A glutamine on one of the target's helices stood out at this site, touched by the binder's first helix, its second helix and the loop between them. The target was an ArsR family transcriptional regulator from Coriobacteriia, and the binder was a 66-residue minibinder.

Target sequence: MAETHMTNGCGCKIANDDTLRAHLANDDVVYSATQIFDALSDSTRFQILGVLVLGEKSVSDLQEVCHVSQSAISHQLRLLRDRGLVNARRDGQRMIYSLADEHVEQLLRVGLSHAAEDARPE

Starting binder sequence: PLSIESEEVQEFLWVVFELLLGEEDKSEEAFVSMVLRMAREIGYNPLSEEELELAARQFFRRNANQ

Computed backbone of the complex, before any changes:
């Protein structure tokens, strides 16, 4: 895929169309994308990710903010780790979780913004 | 199966250890009990229960009261 616009005459929107075509043809990319949306389909996982948009949190902080059991927060964090949606690091005796990258944040913000438009009373 | 030293198992043990710090009973037995209970509740079976118990005890002895 050329990043330049020059190789095929117009060079036009080839990078965008070619990039999309390349991603759709890559089974690993498509599978990974479906796992992201599956992770976002649960309200508890969505809440955890949303809280992490606001900043990194320890397990204890996430449990408190999300109002879930010890087992529930542990389970959801492991699922999110397995899906590559969060990173974890140790800070002393705490496990600190953060969003894996800015693309996860962008998905959350777009989804919430769009849903808020649809949820407005008529 | 994963080993007791795997990064995934150690991360799980650290999560439980942090949550234990919010409990009144912070003993090794409380930790081991919590590890086994939480693993059962979420269906987390990286090791046999005997292996997970051993991992939890070794983890606690290494990291508590340093």
């Amino acid at each position: 895929m050329a990043e330049t616009h020059m190789t095929n005459g117009c060079g036009c929107k080839i990078a965008n169309d070619d990039t999309l075509r390349a991603h759709l043809a890559n089974d690993d990319v498509v599978y990974s994308a479906t796992q992201i949306f599956d992770a976002l389909s649960d309200s508890t996982r969505f809440q955890i990710l949303g809280v992490l948009v606001l900043g990194e949190k320890s397990v204890s902080d996430l449990q408190e903010v999300c109002h879930v059991s010890q087992s529930a927060i542990s389970h959801q964090l492991r699922l999110l780790r397995d899906r590559g949606l969060v990173n974890a690091r140790r800070d002393g005796q705490r496990m600190i979780y953060s969003l894996a990258d800015e693309h996860v944040e962008q998905l959350l913000r777009v989804g919430l913004s769009h849903a808020a438009e649809d949820a407005r009373p008529e | 199966p994963l080993s007791i030293e795997s990064e995934e198992v150690q991360e799980f043990l650290w999560v439980v250890f942090e949550l234990l710090l919010g409990e009144e009973d912070k003993s090794e037995e409380a930790f081991v009990s919590m590890v086994l209970r939480m693993a059962r509740e979420i269906g987390y079976n990286p090791l046999s229960e005997e292996e997970l118990e051993l991992a939890a005890r070794q983890f606690f002895r290494r990291n508590a009261n340093q």

That glutamine was Q70. The binder's second helix lay against it and the neighboring target residues S71 and H75, while the first helix reached across to the target's S58 to S60 and R90 to Y97. Each trial made one change to the best design so far, called the template. All structures and effects described here came from computation, and none was measured in an experiment.

## Trial 1: L19Y

L19Y was predicted to weaken binding greatly. In the binder's first helix, L19 rested against target V59 and Q70. Tyrosine kept both contacts and added hydrogen bonds to target S74 and the Q70 backbone, but binder V15, E18 and E23 each lost an interaction. The larger ring probably made room for itself at its neighbors' expense, and the template kept leucine.

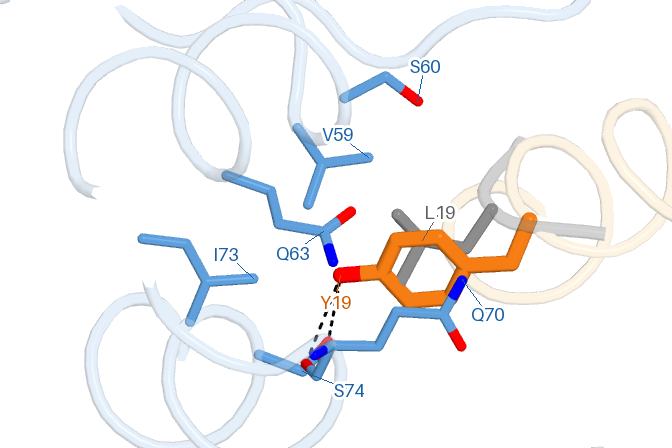
L19Y is shown with the old side chain in gray, the new one in orange, and target residues including V59, Q70 and S74 in blue. Here and below, any dashes link polar atoms that lie close in one sampled model; the text counts only contacts that most of the models share.

## Trial 2: E41S

Basically, E41S pushed predicted binding far downward. From the binder's second helix, E41 had leaned on target S71 and formed a hydrogen bond with it. The serine variant could not be placed reliably on the target, so its contacts were unknown. Serine may have been too short to maintain that link.

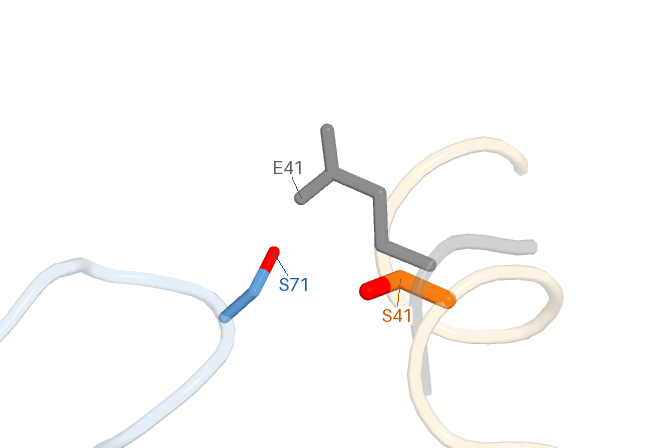
E41S is shown beside target S71.

## Trial 3: W14Y

The prediction for W14Y gave its effect on binding as unfavorable. The tryptophan, in the first helix, lay across target R90, Q93 and M95. Tyrosine kept those partners and hydrogen-bonded to R90, and the backbone of binder N63 gained a bond to target Q93. However, binder E18 lost its bond to the target's M95 backbone. The broader indole ring may have covered this patch better, so extra hydrogen bonds did not guarantee a gain.

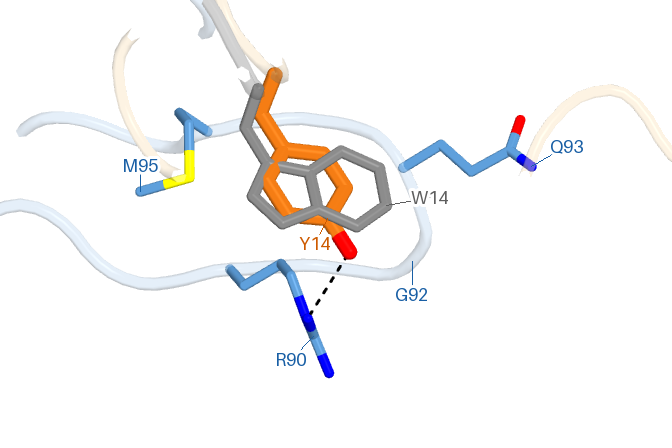
W14Y is shown with target R90, G92, Q93 and M95.

## Trial 4: E18I

For E18I, modelled binding to the target was much lower. E18, in the binder's first helix, had hydrogen-bonded to the target's S58 and S60 side chains and to the backbone of V59, S60 and M95. The variant yielded no trustworthy arrangement of the complex. An isoleucine side chain cannot form hydrogen bonds, so it would probably have left this polar pocket unsatisfied.

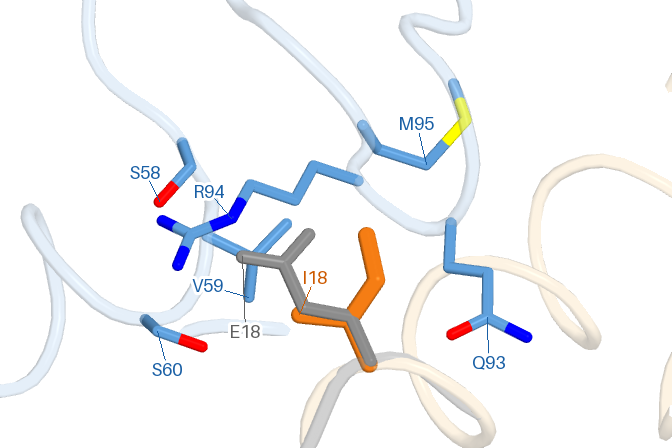
E18I is laid onto the template's pose, among target S58, V59, S60, R94 and M95.

## Trial 5: L21F

Applied to the template, L21F was roughly binding-neutral in the prediction. Leucine, late in the first helix, sat against target Q93, whereas phenylalanine only grazed it. The backbone of binder N63 gained a hydrogen bond to that glutamine, and binder V15 lost contact with target S74. The ring seemed to offer no net benefit, so leucine stayed.

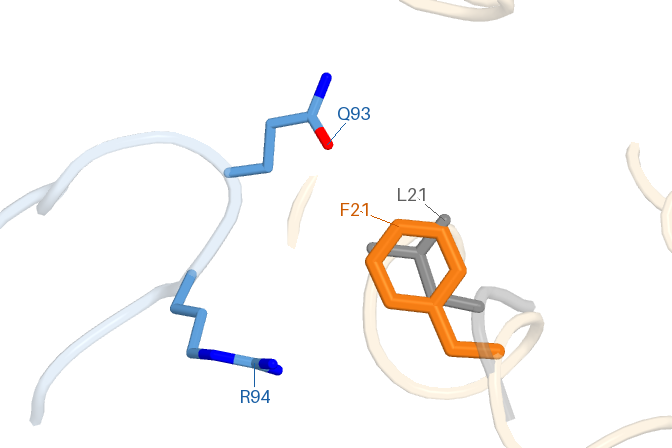
L21F is shown near target Q93 and R94.

## Trial 6: E18N

E18N sharply weakened computed binding. Asparagine touched target V59, R94 and M95 and made backbone-mediated hydrogen bonds with S60, Q93 and M95, but glutamate's bonds to target S58 and the V59 backbone were gone. New contacts from binder L19 and N63 did not compensate. A neutral amide could evidently occupy the pocket, which suggested that the missing negative charge mattered.

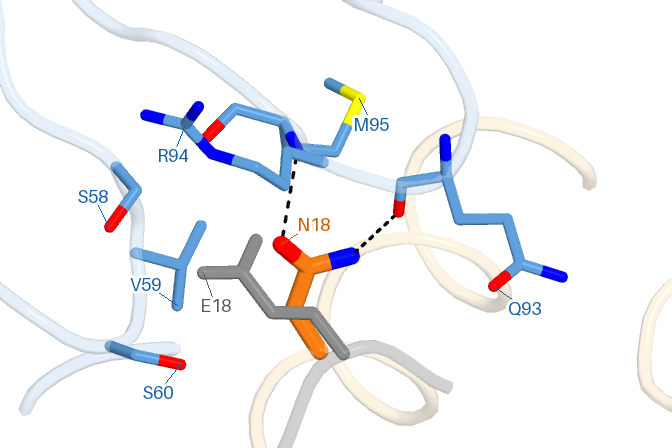
E18N is shown among target S58, V59, S60, Q93, R94 and M95.

## Trial 7: E18Q

In essence, E18Q drove expected binding steeply downward. No dependable placement emerged to compare with glutamate's hydrogen bonds around target S58 and S60. Glutamine has nearly the same size and shape as glutamate, but exchanges the carboxylate for a neutral amide. This close comparison again pointed to a need for the acidic group.

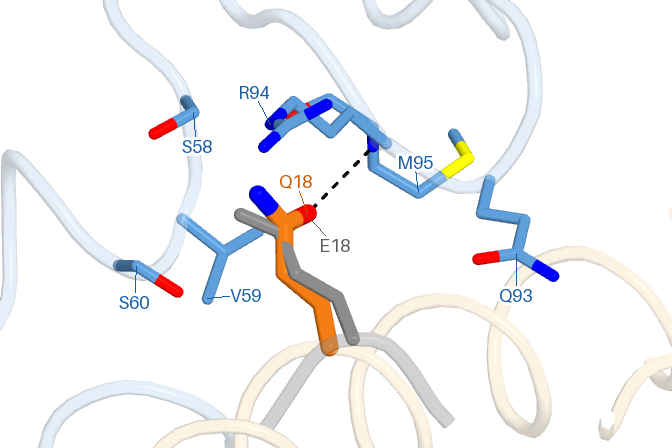
E18Q is shown with target S58 to S60 and Q93 to M95.

## Trial 8: I42L

The computed effect of I42L on binding was unfavorable. At this position in the second helix, both isomers nestled against target S71 and H75, and the only contact lost was between binder V15 and target S74. The different branching may have shifted the fit, although the contacts explained little. The starting design remained the template.

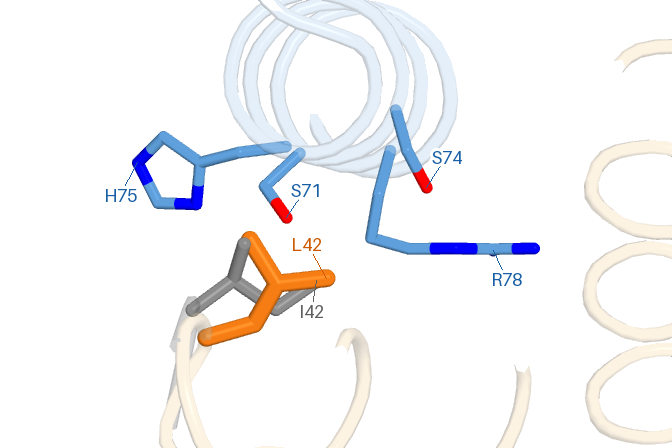
I42L is shown with target S71, S74, H75 and R78.

## Trial 9: E18D

For E18D, predicted binding to the target was higher. Aspartate gave up glutamate's hydrogen bonds to target S58 and the V59 backbone, but kept those to S60 and the M95 backbone. It also gained a salt bridge and a backbone hydrogen bond with target R94. Nearby, binder V15 now reached target Y97, and binder L19 reached target S60 and Q63.

Aspartate carries the same charge on a side chain shorter by one carbon. That probably positioned the carboxylate better for the arginine and let the helix settle more snugly. E18D was carried forward into the template.

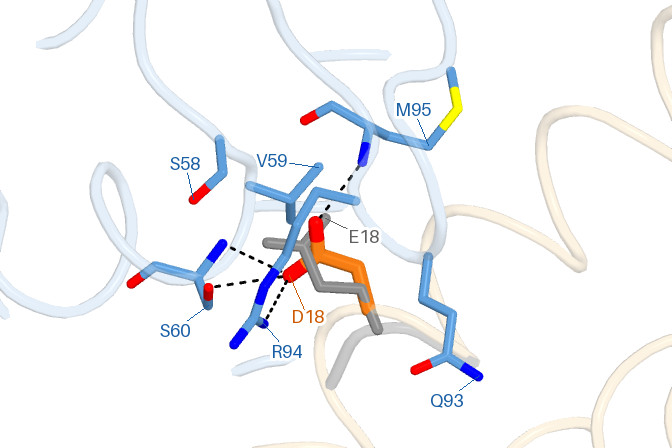
E18D is shown among target S58, V59, S60, R94 and M95.

## Trial 10: F17Y

Applied to the new template, F17Y was modelled as about neutral for binding. Phenylalanine in the first helix lay against target Q93, and tyrosine preserved that contact while adding a hydrogen bond to it. Such a bond can simply replace one made with water, which may explain the lack of benefit. The template kept F17.

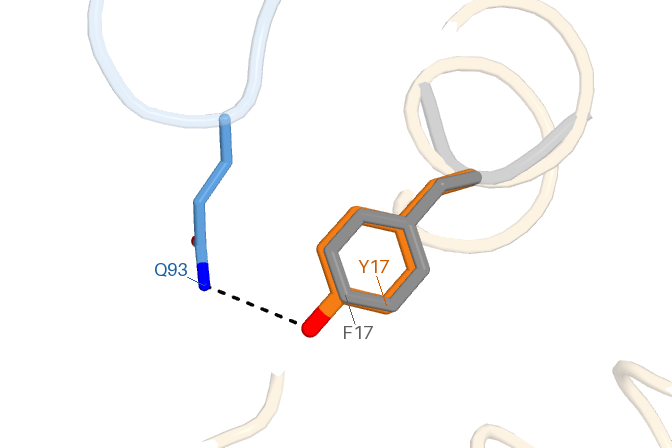
F17Y is shown beside target Q93.

## Trial 11: F12Y

F12Y improved predicted binding. Both the old and the new ring, in the first helix, only brushed target S74, so the contacts did not explain the result. The change joined E18D in the template.

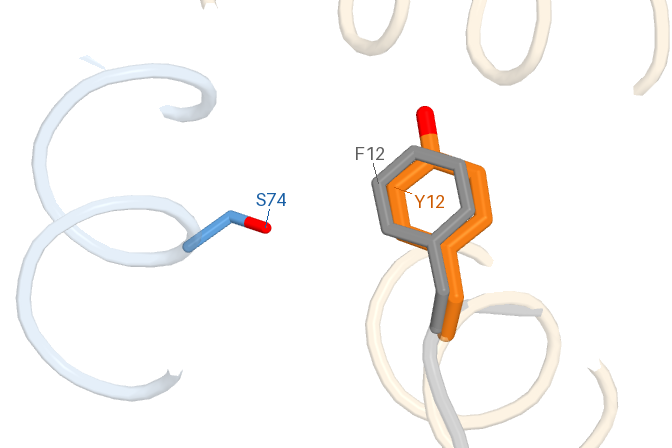
F12Y is shown near target S74.

## Trial 12: L19Q

Basically, L19Q sent modelled binding far downward. In the template, L19 was surrounded by target V59, S60, Q63, Q70 and I73, while the glutamine variant found no convincing position on the target. An amide is costly to shield from water unless its hydrogen bonds are satisfied. Together with L19Y, this suggested that the spot suited a nonpolar side chain of moderate size, and leucine stayed.

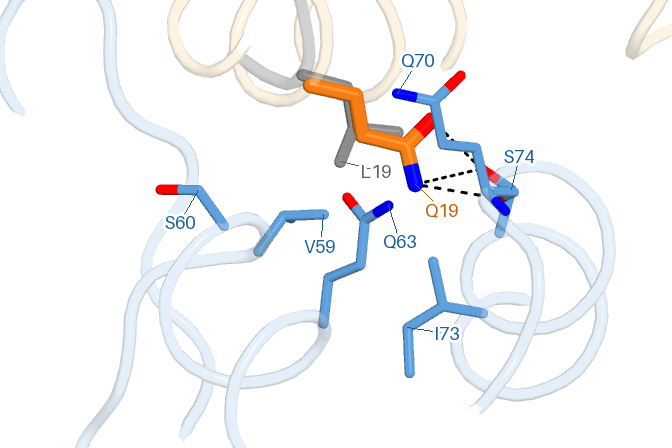
L19Q is shown among target V59, S60, Q63, Q70 and I73.

## Trial 13: I42E

The prediction for I42E gave its effect on binding as favorable. Glutamate retained isoleucine's contacts with target S71 and H75, added packing and a hydrogen bond with S74, and formed a salt bridge with R78. Its carbon stem apparently supplied the packing, while its charged tip engaged polar groups that neither isoleucine nor leucine could bond with. I42E entered the template alongside F12Y and E18D.

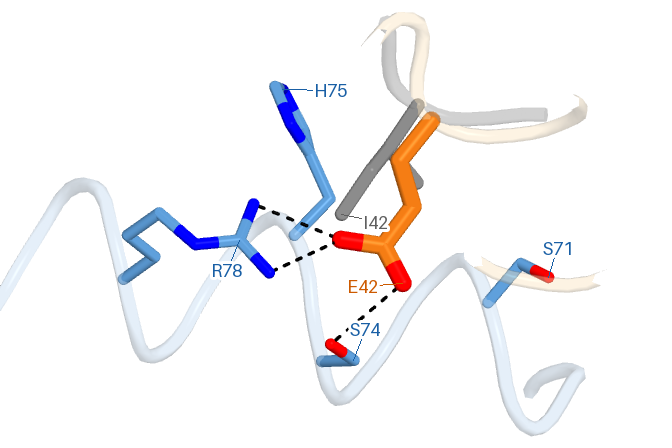
I42E is shown with target S71, S74, H75 and R78.

## Trial 14: E23Y

For E23Y, expected binding to the target held about steady. From the loop after the binder's first helix, glutamate had hydrogen-bonded to target Q70. Tyrosine also made such a bond and lay against the glutamine as well. Charge therefore seemed dispensable here, at least with the hydrogen bond preserved. The change was not adopted.

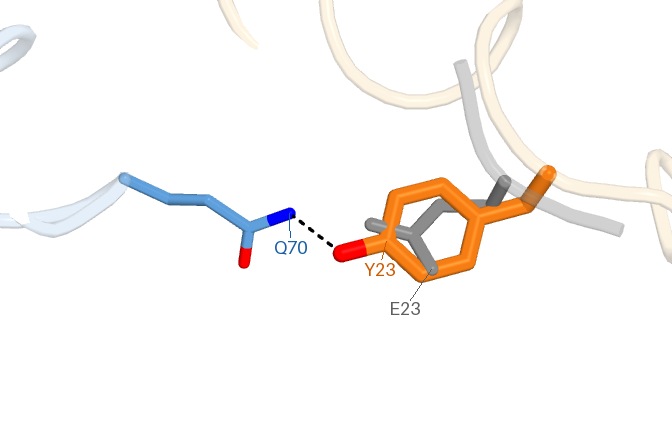
E23Y is shown beside target Q70.

## Trial 15: E41Y

Applied to the template, E41Y was predicted to disfavor binding. Tyrosine still touched target S71 but lacked glutamate's hydrogen bond to it. Binder R37 also lost its bond to target Q70, although binder L19 gained contact with target I73. Read alongside E41S, this implied that a hydroxyl group, on either a short or a bulky side chain, was a poor substitute for the carboxylate. E41 was retained.

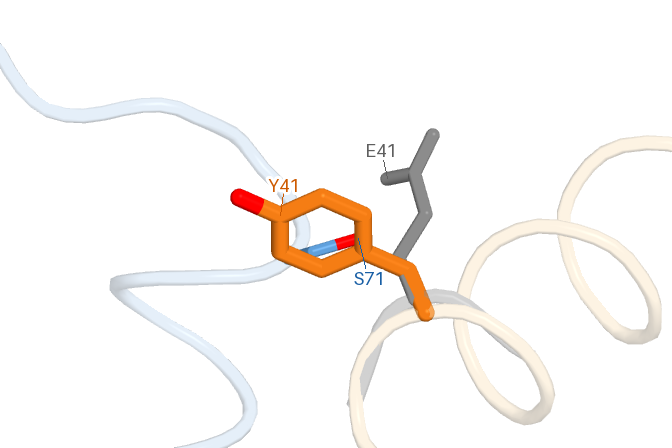
E41Y is shown beside target S71.

## Trial 16: D18W

D18W severely weakened predicted binding. Aspartate had hydrogen-bonded to target S60 and the M95 backbone and paired with R94, whereas the tryptophan variant could not be positioned with any certainty. Its large, uncharged ring probably neither fitted the pocket nor replaced those polar interactions. The template kept D18.

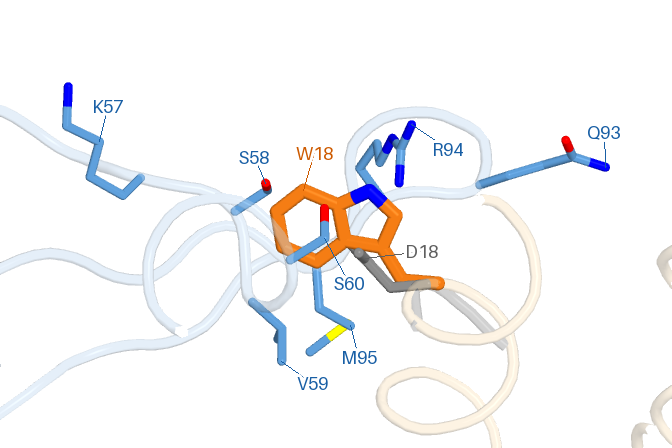
D18W is laid onto the template's pose, among target K57 to S60 and Q93 to M95.

## The final design and the target's preferences

The best design overall combined F12Y, E18D and I42E. Its predicted binding was far better than that of the starting design, and its interface was modelled with confidence.

Final binder sequence: PLSIESEEVQEYLWVVFDLLLGEEDKSEEAFVSMVLRMAREEGYNPLSEEELELAARQFFRRNANQ

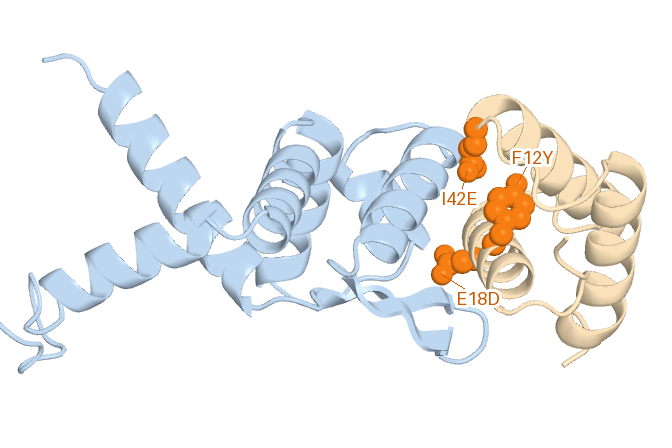
The whole final complex is shown with the target in pale blue, the binder in pale orange, and the side chains changed by F12Y, E18D and I42E as orange spheres.

The predictions favored a binder with acidic side chains facing the target's arginines and serines. Binder position 18 was especially demanding: aspartate did best against target S60 and R94, glutamate came next, and every uncharged replacement tried fared far worse. Glutamate was preferred at binder position 42, facing target S74 and R78, and at position 41, facing target S71. Binder E11 also paired with target R81, although no trial tested its contribution.

Among these polar anchors, the predictions favored leucine at binder position 19, against target V59 and Q70, and tryptophan at position 14, across target R90, Q93 and M95. Tyrosine was preferred to phenylalanine at binder position 12 for no evident structural reason, while positions 17, 21 and 23 accepted the aromatic changes tried without a clear gain. The changes to avoid, according to the predictions, were removing the acid at 18 or 41, putting a polar or bulkier side chain at 19, shrinking the ring at 14, and using leucine at 42.